Q: The target is a bacterial metallo-beta-lactamase domain-containing protein: MSFSLTEAPGHTAGCVLLGVDYGGHPTINRLVFAGDVVFAGSVGRTDLPGGSPAQMKTTLRDVVLELSDSSALLPGHGEQTTMAEQRANNPYLQPGFLRN

The starting antibody Fv, with heavy (HC) and light (LC) chains each numbered sequentially: VH: QVQLVQSGAEVKKPGSSVKVSCKASGGSLSSMVIGWVRQAPGQGLEWVGSVIAYKGTTNYARKFQGRVTITADKSSNIAYMELTSLRFEDTAVYYCARESYFYYGSGGTPTPRFMYVWGQGTTVTVSS VL: QSALTQPPSASGSPGQSVTISCTGTYNNIGNGNPVSWYQQHAGKVPKLMIFEDNVRPSGVPDRFSGSKSGNTASLTVSGLQAEDEADYYCSSYDGSLDHLVFGGGTKLTVL

The two are predicted to dock like this:
């Protein structure tokens, strides 16, 4: 069993992802509690006090996109999703938005 | 990839109702917000309403309030838009599309940003 | 009346640049709400060209660009090509209506 806590600033400077190994599903092997970092089809808002669009893009590129496709994402709002679905379909995870 | 496929063209009489379906594939409807937009012949795009599928929460443009019902059937992966008391001016192509939303902490109301992944459209003709 | 005002038409010759404006109010664009742009060829479905004011989705050519200042957004098509002939719509969230609104559309003609 593996547990991780990863800094994921962007929505706030203090946002984190909490990951834990999961054995209760045939295709999902990790649960990631995503808070207000990434949602189904969206990402956390960065234009409120304490947010940073630049930090969010770095987080999405360097942290979120490094999650395996076998990860379930449990966001702070909305329905759970998978990293496979979000990598394929989330507009904020595409090159056009991330700009390197 | 998510795709949205809509039901076929409908010809309806004034005063009747139409129910247009929008089937999602390549993703779970429960993770989507489905918006509906119509376009009368030769006219622009007009927002009709939306449903936040996992909650069933709807929002309708004022001019359709009372005549439109938008639903999501998560088990079949199909969203529906039903428009009642049809008038000649309801003749249009009706599109479904996935809406992206802002989310604001716990308990906040999400707000829409843009529409991506469009269905192919359903022509509804109201004719006597 | 559209909540967002666009010119009804615009035109340019191949290779030129054309800019389409979208003027809103303090309830939508003027409140800082993001603008998206949609291209629609005759008889076809709308296609998202720009979101978040200036971001191109995958597959949209880099000759399409977006900008926003105050309550006016702009779509610029540079290096104009025949296939750019289409209707273009802007959209933004309107806080007083509590939903997305669209501009009236601009018919872009390539001469």
């Amino acid at each position: 069993m593996s547990f991780s806590l990863t800094e994921a600033p962007g929505h706030t400077a203090g946002c984190v992802l909490l990951g834990v190994d999961y054995g209760g599903h045939p295709t999902i092997n990790r649960l990631v509690f995503a808070g207000d970092v990434v949602f189904a089809g969206s990402v956390g808002r960065t234009d409120l006090p304490g947010g940073s669009p630049a930090q969010m893009k770095t987080t999405l590129r360097d942290v979120v996109l490094e999650l395996s496709d076998s990860s379930a994402l449990l966001p702070g709002h909305g329905e759970q999703t998978t990293m496979a679905e979000q990598r394929a379909n989330n507009p904020y995870l595409q090159p056009g938005f991330l700009r390197n | 990839q998510v795709q949205l496929v809509q039901s076929g063209a409908e010809v309806k009489k004034p005063g009747s109702s139409v129910k247009v379906s929008c089937k999602a594939s390549g993703g779970s409807l429960s993770s989507m917000v489905i918006g509906w937009v119509r376009q009368a012949p030769g006219q622009g795009l007009e927002w009709v309403g939306s449903v936040i599928a996992y909650k069933g929460t709807t929002n309708y443009a004022r001019k359709f309030q009372g005549r439109v019902t938008i639903t999501a059937d998560k088990s079949s992966n199909i969203a529906y838009m039903e428009l009642t008391s049809l008038r000649f001016e309801d003749t249009a192509v009706y599109y479904c599309a996935r809406e992206s939303y802002f989310y604001y902490g716990s308990g906040g109301t999400p707000t829409p940003r843009f529409m991506y992944v469009w269905g192919q459209g359903t022509t509804v003709t109201v004719s006597s | 009346q559209s909540a967002l005002t666009q010119p009804p038409s615009a035109s340019g010759s191949p290779g030129q640049s054309v800019t389409i404006s979208c003027t809103g109010t303090y309830n939508n664009i003027g409140n800082g709400n993001p603008v998206s742009w949609y291209q629609q060829h005759a008889g076809k479905v709308p296609k998202l060209m720009i979101f978040e004011d200036n971001v191109r989705p995958s597959g949209v050519p880099d000759r399409f660009s977006g900008s926003k200042s105050g309550n006016t957004a702009s779509l610029t098509v540079s290096g104009l090509q025949a296939e750019d002939e289409a209707d273009y719509y802007c959209s933004s969230y309107d806080g007083s209506l509590d939903h997305l609104v669209f501009g009236g559309g601009t018919k872009l003609t390539v001469l």

A: All structures and binding effects here are computed predictions, not measurements.

Q: What do HC glycine 26 to arginine and LC glutamate 52 to glutamine do?

A: They come out behind in the prediction. HC Gly26 only grazes target Asn89, while LC Glu52 hydrogen-bonds to and packs against target Tyr92. The edited antibody has no reliable pose, and either edit could be responsible.

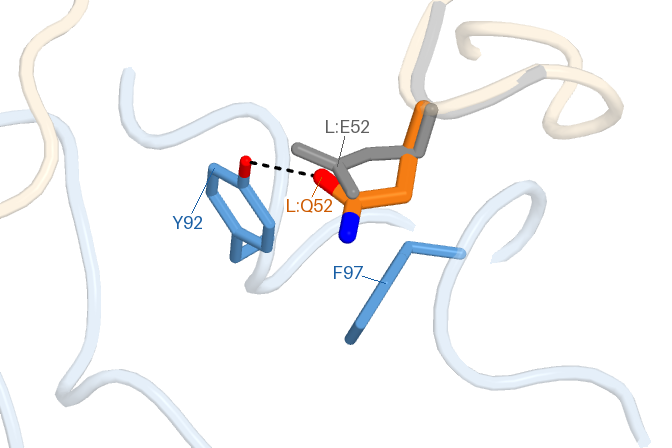
LC glutamate 52 to glutamine near target Tyr92 and Phe97, with the old side chain gray, the new one orange and target residues blue. Each close-up shows one of several predicted models, with close polar atoms joined by dashes; a bond that most other predictions lack is treated as absent in the text.

Q: And HC arginine 113 to leucine?

A: It is predicted to bind worse, with an uncertain placement. This CDR-H3 arginine merely brushes target Tyr92, so its contacts don't explain the loss.

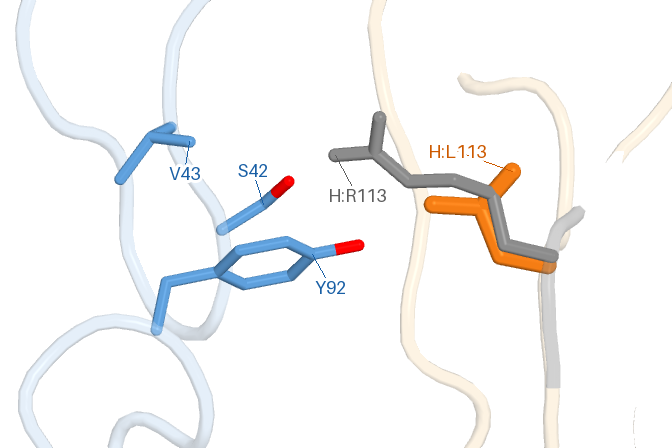
HC arginine 113 to leucine, with target Ser42, Val43 and Tyr92.

Q: What about HC arginine 113 to histidine with LC glutamate 52 to tyrosine?

A: The predicted effect is negative. Both original residues meet target Tyr92, and no dependable pose shows where the new rings sit. Losing the glutamate's hydrogen bond may contribute, but the edits aren't separated.

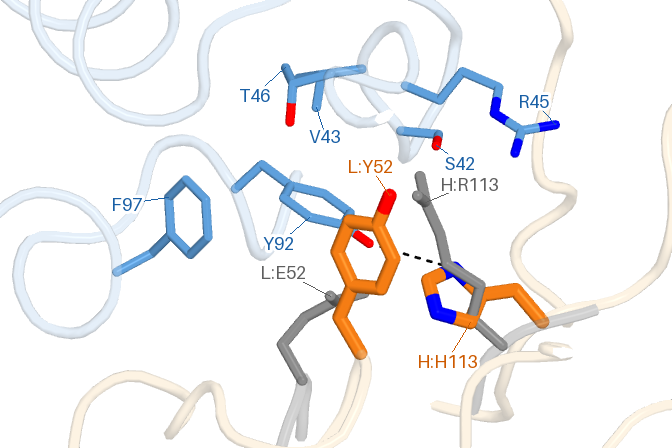
LC glutamate 52 to tyrosine and HC arginine 113 to histidine, near target Ser42, Arg45 and Tyr92.

Q: Next, HC tyrosine 103 to arginine and LC glutamate 52 to asparagine?

A: This pair falls behind in the prediction, its docking unresolved. HC Tyr103 lies against target Phe39 and His77, which plausibly suit a ring better than a flexible cation. The shorter LC asparagine may also fail to reach target Tyr92.

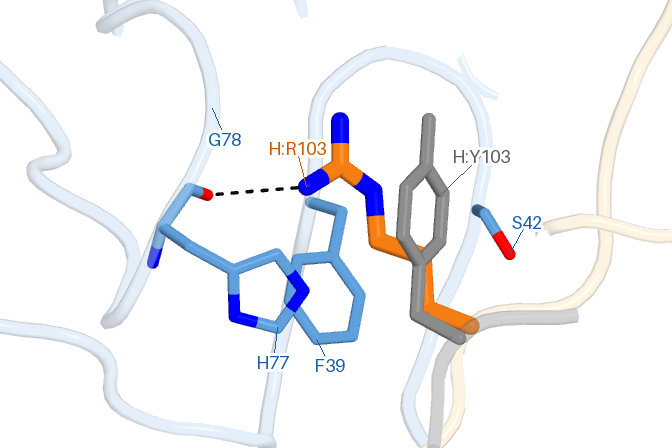
HC tyrosine 103 to arginine, beside target Phe39 and His77.

Q: How do HC phenylalanine 114 to leucine and LC glutamate 52 to phenylalanine fare?

A: Predicted binding is worse, and no clear pose emerges. HC Phe114 covers target Pro91 and Tyr92. Leucine lacks its flat face, and phenylalanine at LC 52 cannot keep the hydrogen bond, so both may weaken the same patch.

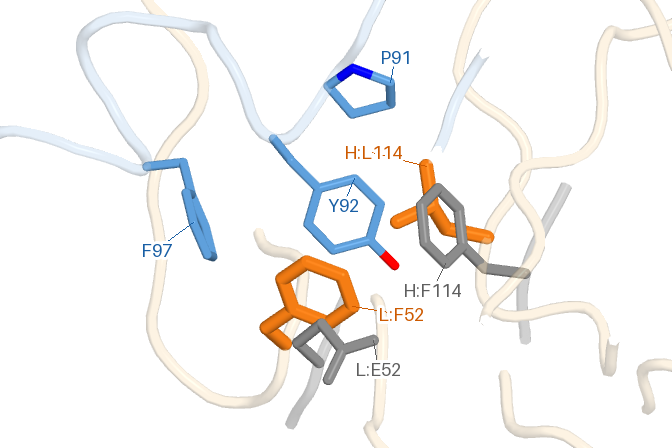
LC glutamate 52 to phenylalanine and HC phenylalanine 114 to leucine, with target Pro91, Tyr92 and Phe97.

Q: What happens with HC tyrosine 116 to phenylalanine and LC arginine 56 to glutamine?

A: They come out ahead in the prediction and become the reference. HC Phe116 rests on target Pro91 as the tyrosine does, suggesting the hydroxyl is dispensable. LC 56 skims target Gly96 before and after, while LC Val55 gains packing there. Neither edit can take sole credit.

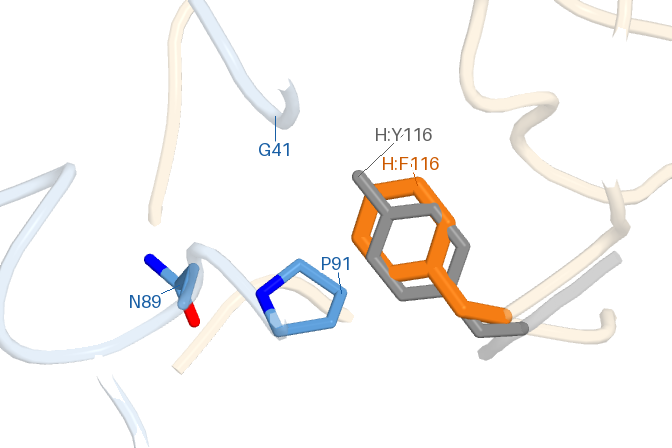
HC tyrosine 116 to phenylalanine, near target Gly41, Asn89 and Pro91.

Q: And HC phenylalanine 114 to leucine with HC phenylalanine 116 to leucine?

A: The predicted effect is strongly negative, leaving no trustworthy pose. Both rings press on target Pro91. Proline stacks well against aromatic faces, so hydrophobicity alone is probably insufficient.

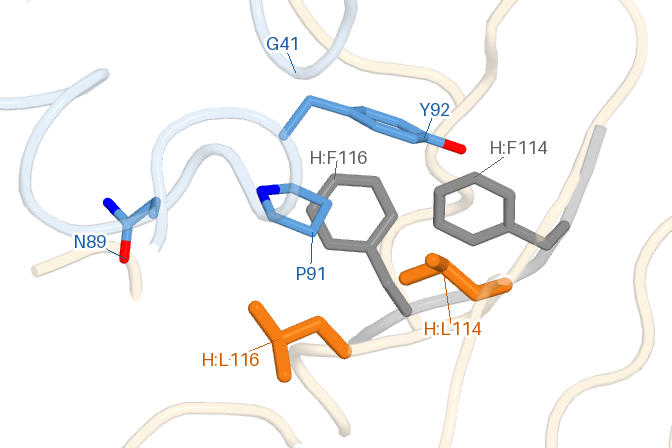
HC phenylalanines 114 and 116 to leucine, around target Pro91 and Tyr92.

Q: What about HC tyrosine 104 to glutamate and LC serine 58 to arginine?

A: This design is predicted to bind better, making it the reference. HC Glu104 keeps the packing on target Arg45 and trades a hydrogen bond for a salt bridge. LC Ser58 hardly reaches target Gln94 and Pro95, whereas the longer arginine hydrogen-bonds to the target's Ala88 backbone, packs on its Gln94 and bonds to that residue through its own backbone. HC Gly105 loses its backbone bond to target His77. Either edit could drive the gain.

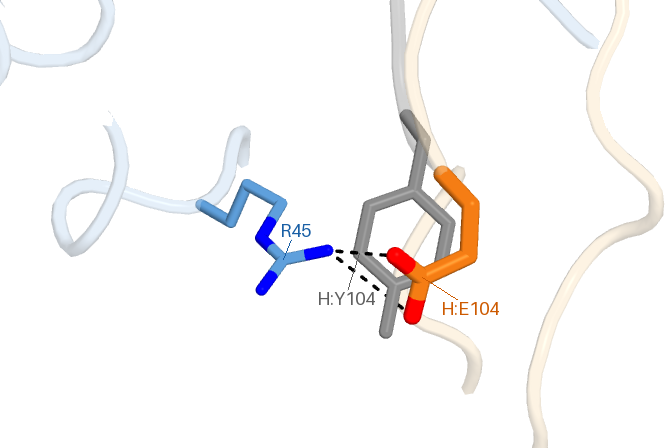
HC tyrosine 104 to glutamate, beside target Arg45.

Q: Next, HC arginine 98 to alanine and LC arginine 58 to tyrosine?

A: They come out far behind in the prediction. HC Ala98 gives up light contacts with target Ala40, Gly41, Glu85 and Asn89. LC Tyr58 packs on target Pro95 but loses the bonds to Ala88 and Gln94. New hydrogen bonds, from HC Ser28 to target Glu85 and HC Tyr101 to target Ala40, apparently don't compensate.

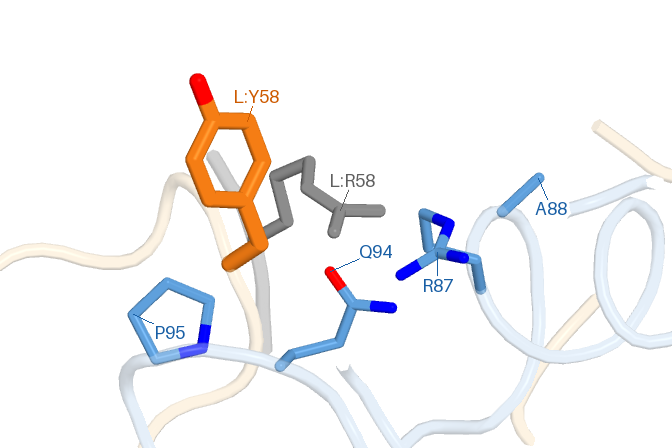
LC arginine 58 to tyrosine, with target Ala88, Gln94 and Pro95.

Q: How about HC tyrosine 101 to glutamine with HC phenylalanine 116 to leucine?

A: Predicted binding is much worse, and the complex is poorly defined. HC Tyr101 bonds to target Ser42 through its backbone, which glutamine could also do. Suspicion falls on again removing a ring from target Pro91, though that edit isn't isolated.

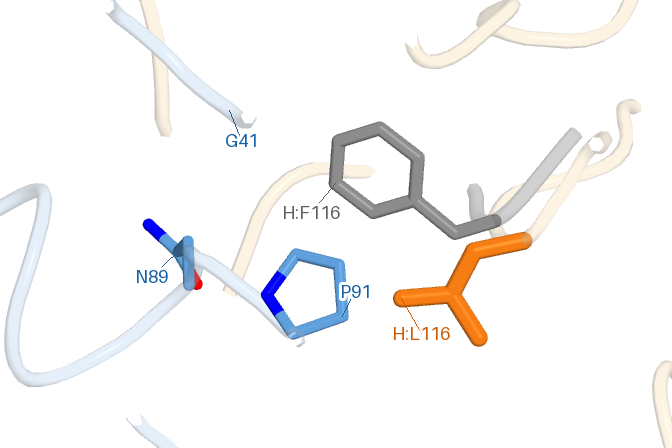
HC phenylalanine 116 to leucine, near target Gly41, Asn89 and Pro91.

Q: What if LC glutamine 56 to arginine and LC arginine 58 to serine restore the starting LC?

A: The predicted effect is negative. LC 56 stays peripheral, near target Gly96, while Ser58 has no lasting target contact. The lost bonds to target Ala88 and Gln94 are the likelier cause.

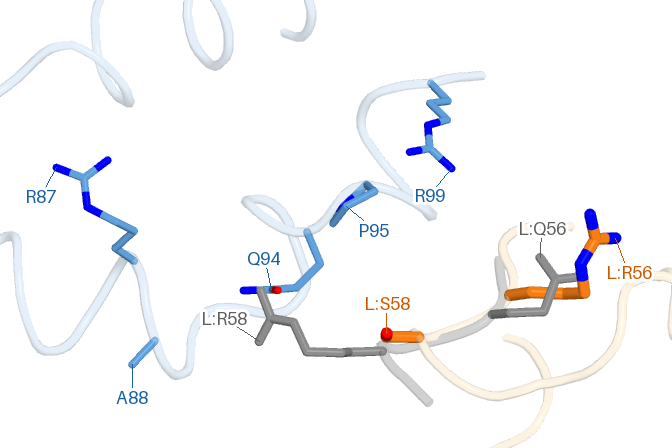
LC arginine 58 to serine and glutamine 56 to arginine, with target Ala88, Gln94 and Arg99.

Q: And HC tyrosine 101 to proline?

A: It comes out far ahead in the prediction and is the new reference. Proline keeps the backbone bond to target Ser42 and adds packing there. HC Glu104 exchanges its salt bridge with target Arg45 for a backbone hydrogen bond, and HC Gly105 regains its bond to target His77. Proline restricts backbone rotation, so it may hold CDR-H3 in a shape that fits.

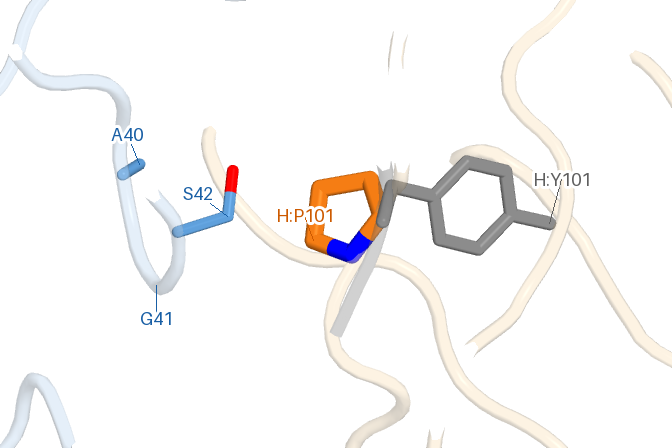
HC tyrosine 101 to proline, beside target Ala40, Gly41 and Ser42.

Q: What do HC phenylalanine 102 to asparagine and HC tyrosine 103 to aspartate do?

A: The pair is predicted to bind far worse. HC Asn102 still packs on target Arg45, but Asp103 meets target Phe39 and Arg45 instead of Phe39 and His77. HC Glu104 and Gly105 lose their backbone bonds, although HC Arg113 gains bonds to target Val43 and Tyr92. The rings may help seat the loop.

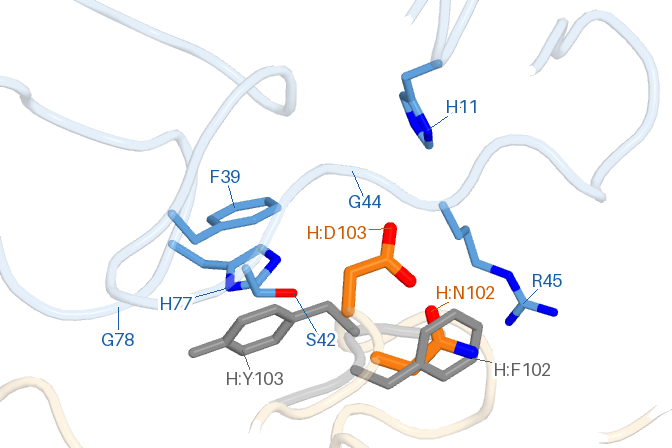
HC tyrosine 103 to aspartate and phenylalanine 102 to asparagine, with target Phe39, Arg45 and His77.

Q: What about HC serine 30 to asparagine and HC tyrosine 103 to histidine?

A: The predicted effect is strongly negative, which the contacts don't readily explain. HC Asn30 turns a faint touch on target Glu79 into packing. HC His103 retains target Phe39 and His77 and adds a backbone bond with Arg45. HC Arg113 gains a bond to target Ser42, and HC Glu104 swaps its backbone bond to target Arg45 for packing and a salt bridge.

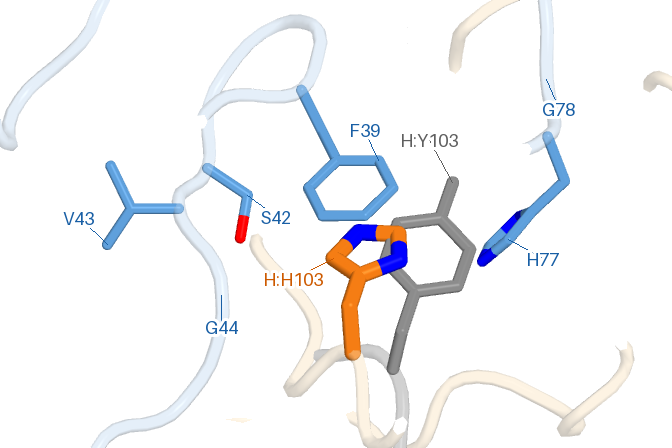
HC tyrosine 103 to histidine, near target Phe39, Ser42 and His77.

Q: And HC serine 100 to arginine?

A: It lands far behind in the prediction, without a credible pose. The small serine hydrogen-bonds to the backbone of target Gly41, where arginine probably has too little room.

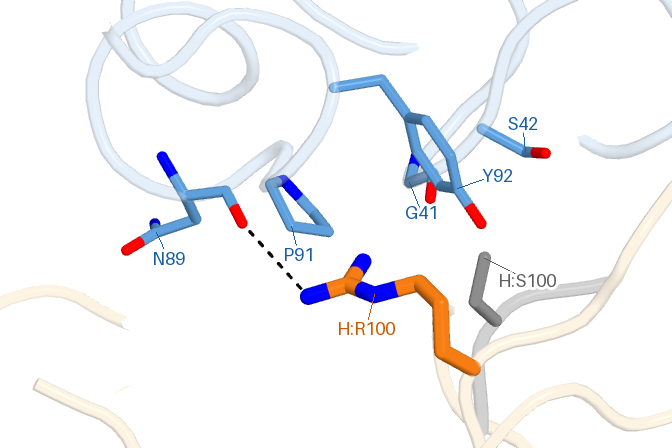
HC serine 100 to arginine, with target Gly41, Ser42 and Pro91.

Q: How do HC phenylalanine 114 to glycine and LC glutamine 56 to phenylalanine fare?

A: They are predicted to bind much worse, with the orientation in doubt. Glycine removes the ring that covers target Pro91 and Tyr92. That seems likelier to matter than LC Gln56, which only grazes target Gly96 and Arg99.

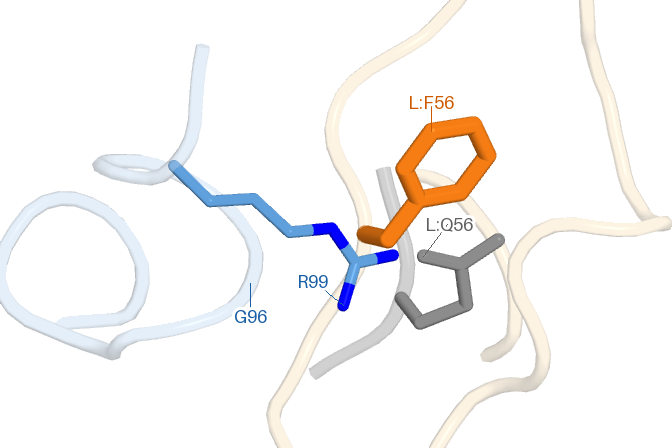
LC glutamine 56 to phenylalanine, near target Gly96 and Arg99.

Q: What about HC phenylalanine 102 to aspartate and HC glutamate 104 to asparagine?

A: The prediction puts them far behind. HC Asp102 replaces ring packing on target Arg45 with a salt bridge. HC Asn104 packs on target His11 and Arg45 and bonds to Asp36 and the Arg45 backbone. However, the bonds from HC Gly105 to target His77 and LC Arg58 to target Ala88 disappear, suggesting the new polar contacts disturb the wider fit.

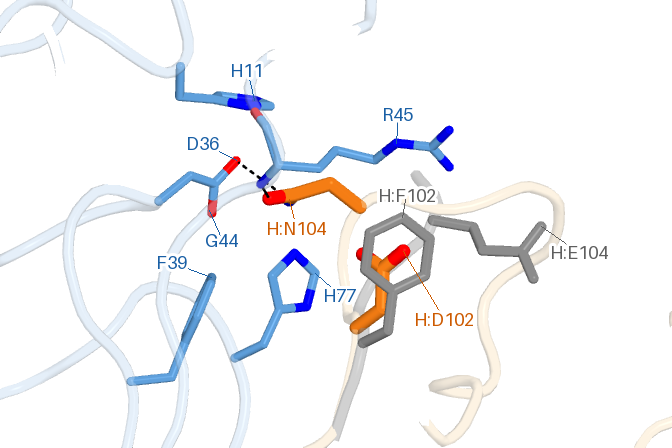
HC glutamate 104 to asparagine and phenylalanine 102 to aspartate, with target His11, Asp36 and Arg45.

Q: Which design is best overall?

A: The one with HC Pro101, Glu104 and Phe116 and LC Gln56 and Arg58. It has a confidently modelled interface and is predicted to bind far better than the start: VH: QVQLVQSGAEVKKPGSSVKVSCKASGGSLSSMVIGWVRQAPGQGLEWVGSVIAYKGTTNYARKFQGRVTITADKSSNIAYMELTSLRFEDTAVYYCARESPFYEGSGGTPTPRFMFVWGQGTTVTVSS VL: QSALTQPPSASGSPGQSVTISCTGTYNNIGNGNPVSWYQQHAGKVPKLMIFEDNVQPRGVPDRFSGSKSGNTASLTVSGLQAEDEADYYCSSYDGSLDHLVFGGGTKLTVL

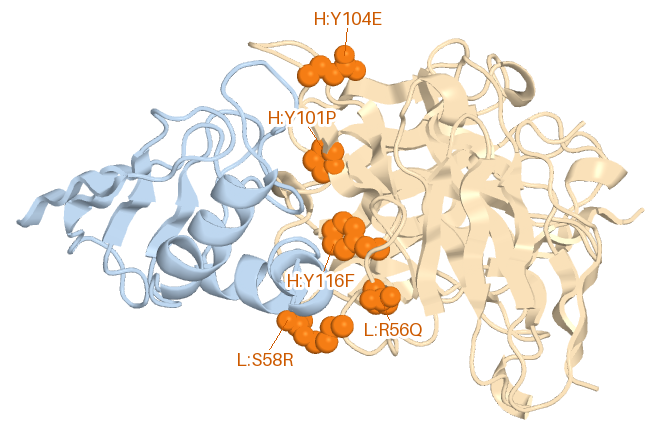
The whole final complex, target pale blue and binder pale orange, with side chains that differ from the start as orange spheres.

Q: What does this target want from a binder?

A: The predictions favor aromatic rings over target Pro91 and Tyr92, supplied by HC Phe114, HC Phe116 and LC Phe51, with LC Glu52 bonding to Tyr92. In CDR-H3 they favor small HC Ser100 at target Gly41, rigid HC Pro101 at Ser42, HC Phe102 against Arg45 and HC Tyr103 against Phe39 and His77, followed by backbone bonds from HC Glu104 and Gly105. At the edge, long LC Arg58 reaches target Ala88 and Gln94.

They disfavor bulk at HC 100, leucine at HC 113, and designs that trade these rings for aliphatic or polar side chains, although the evidence on rings comes from paired edits. A salt bridge to target Arg45 doesn't guarantee better predicted binding; preserving the loop's fit appears to matter more.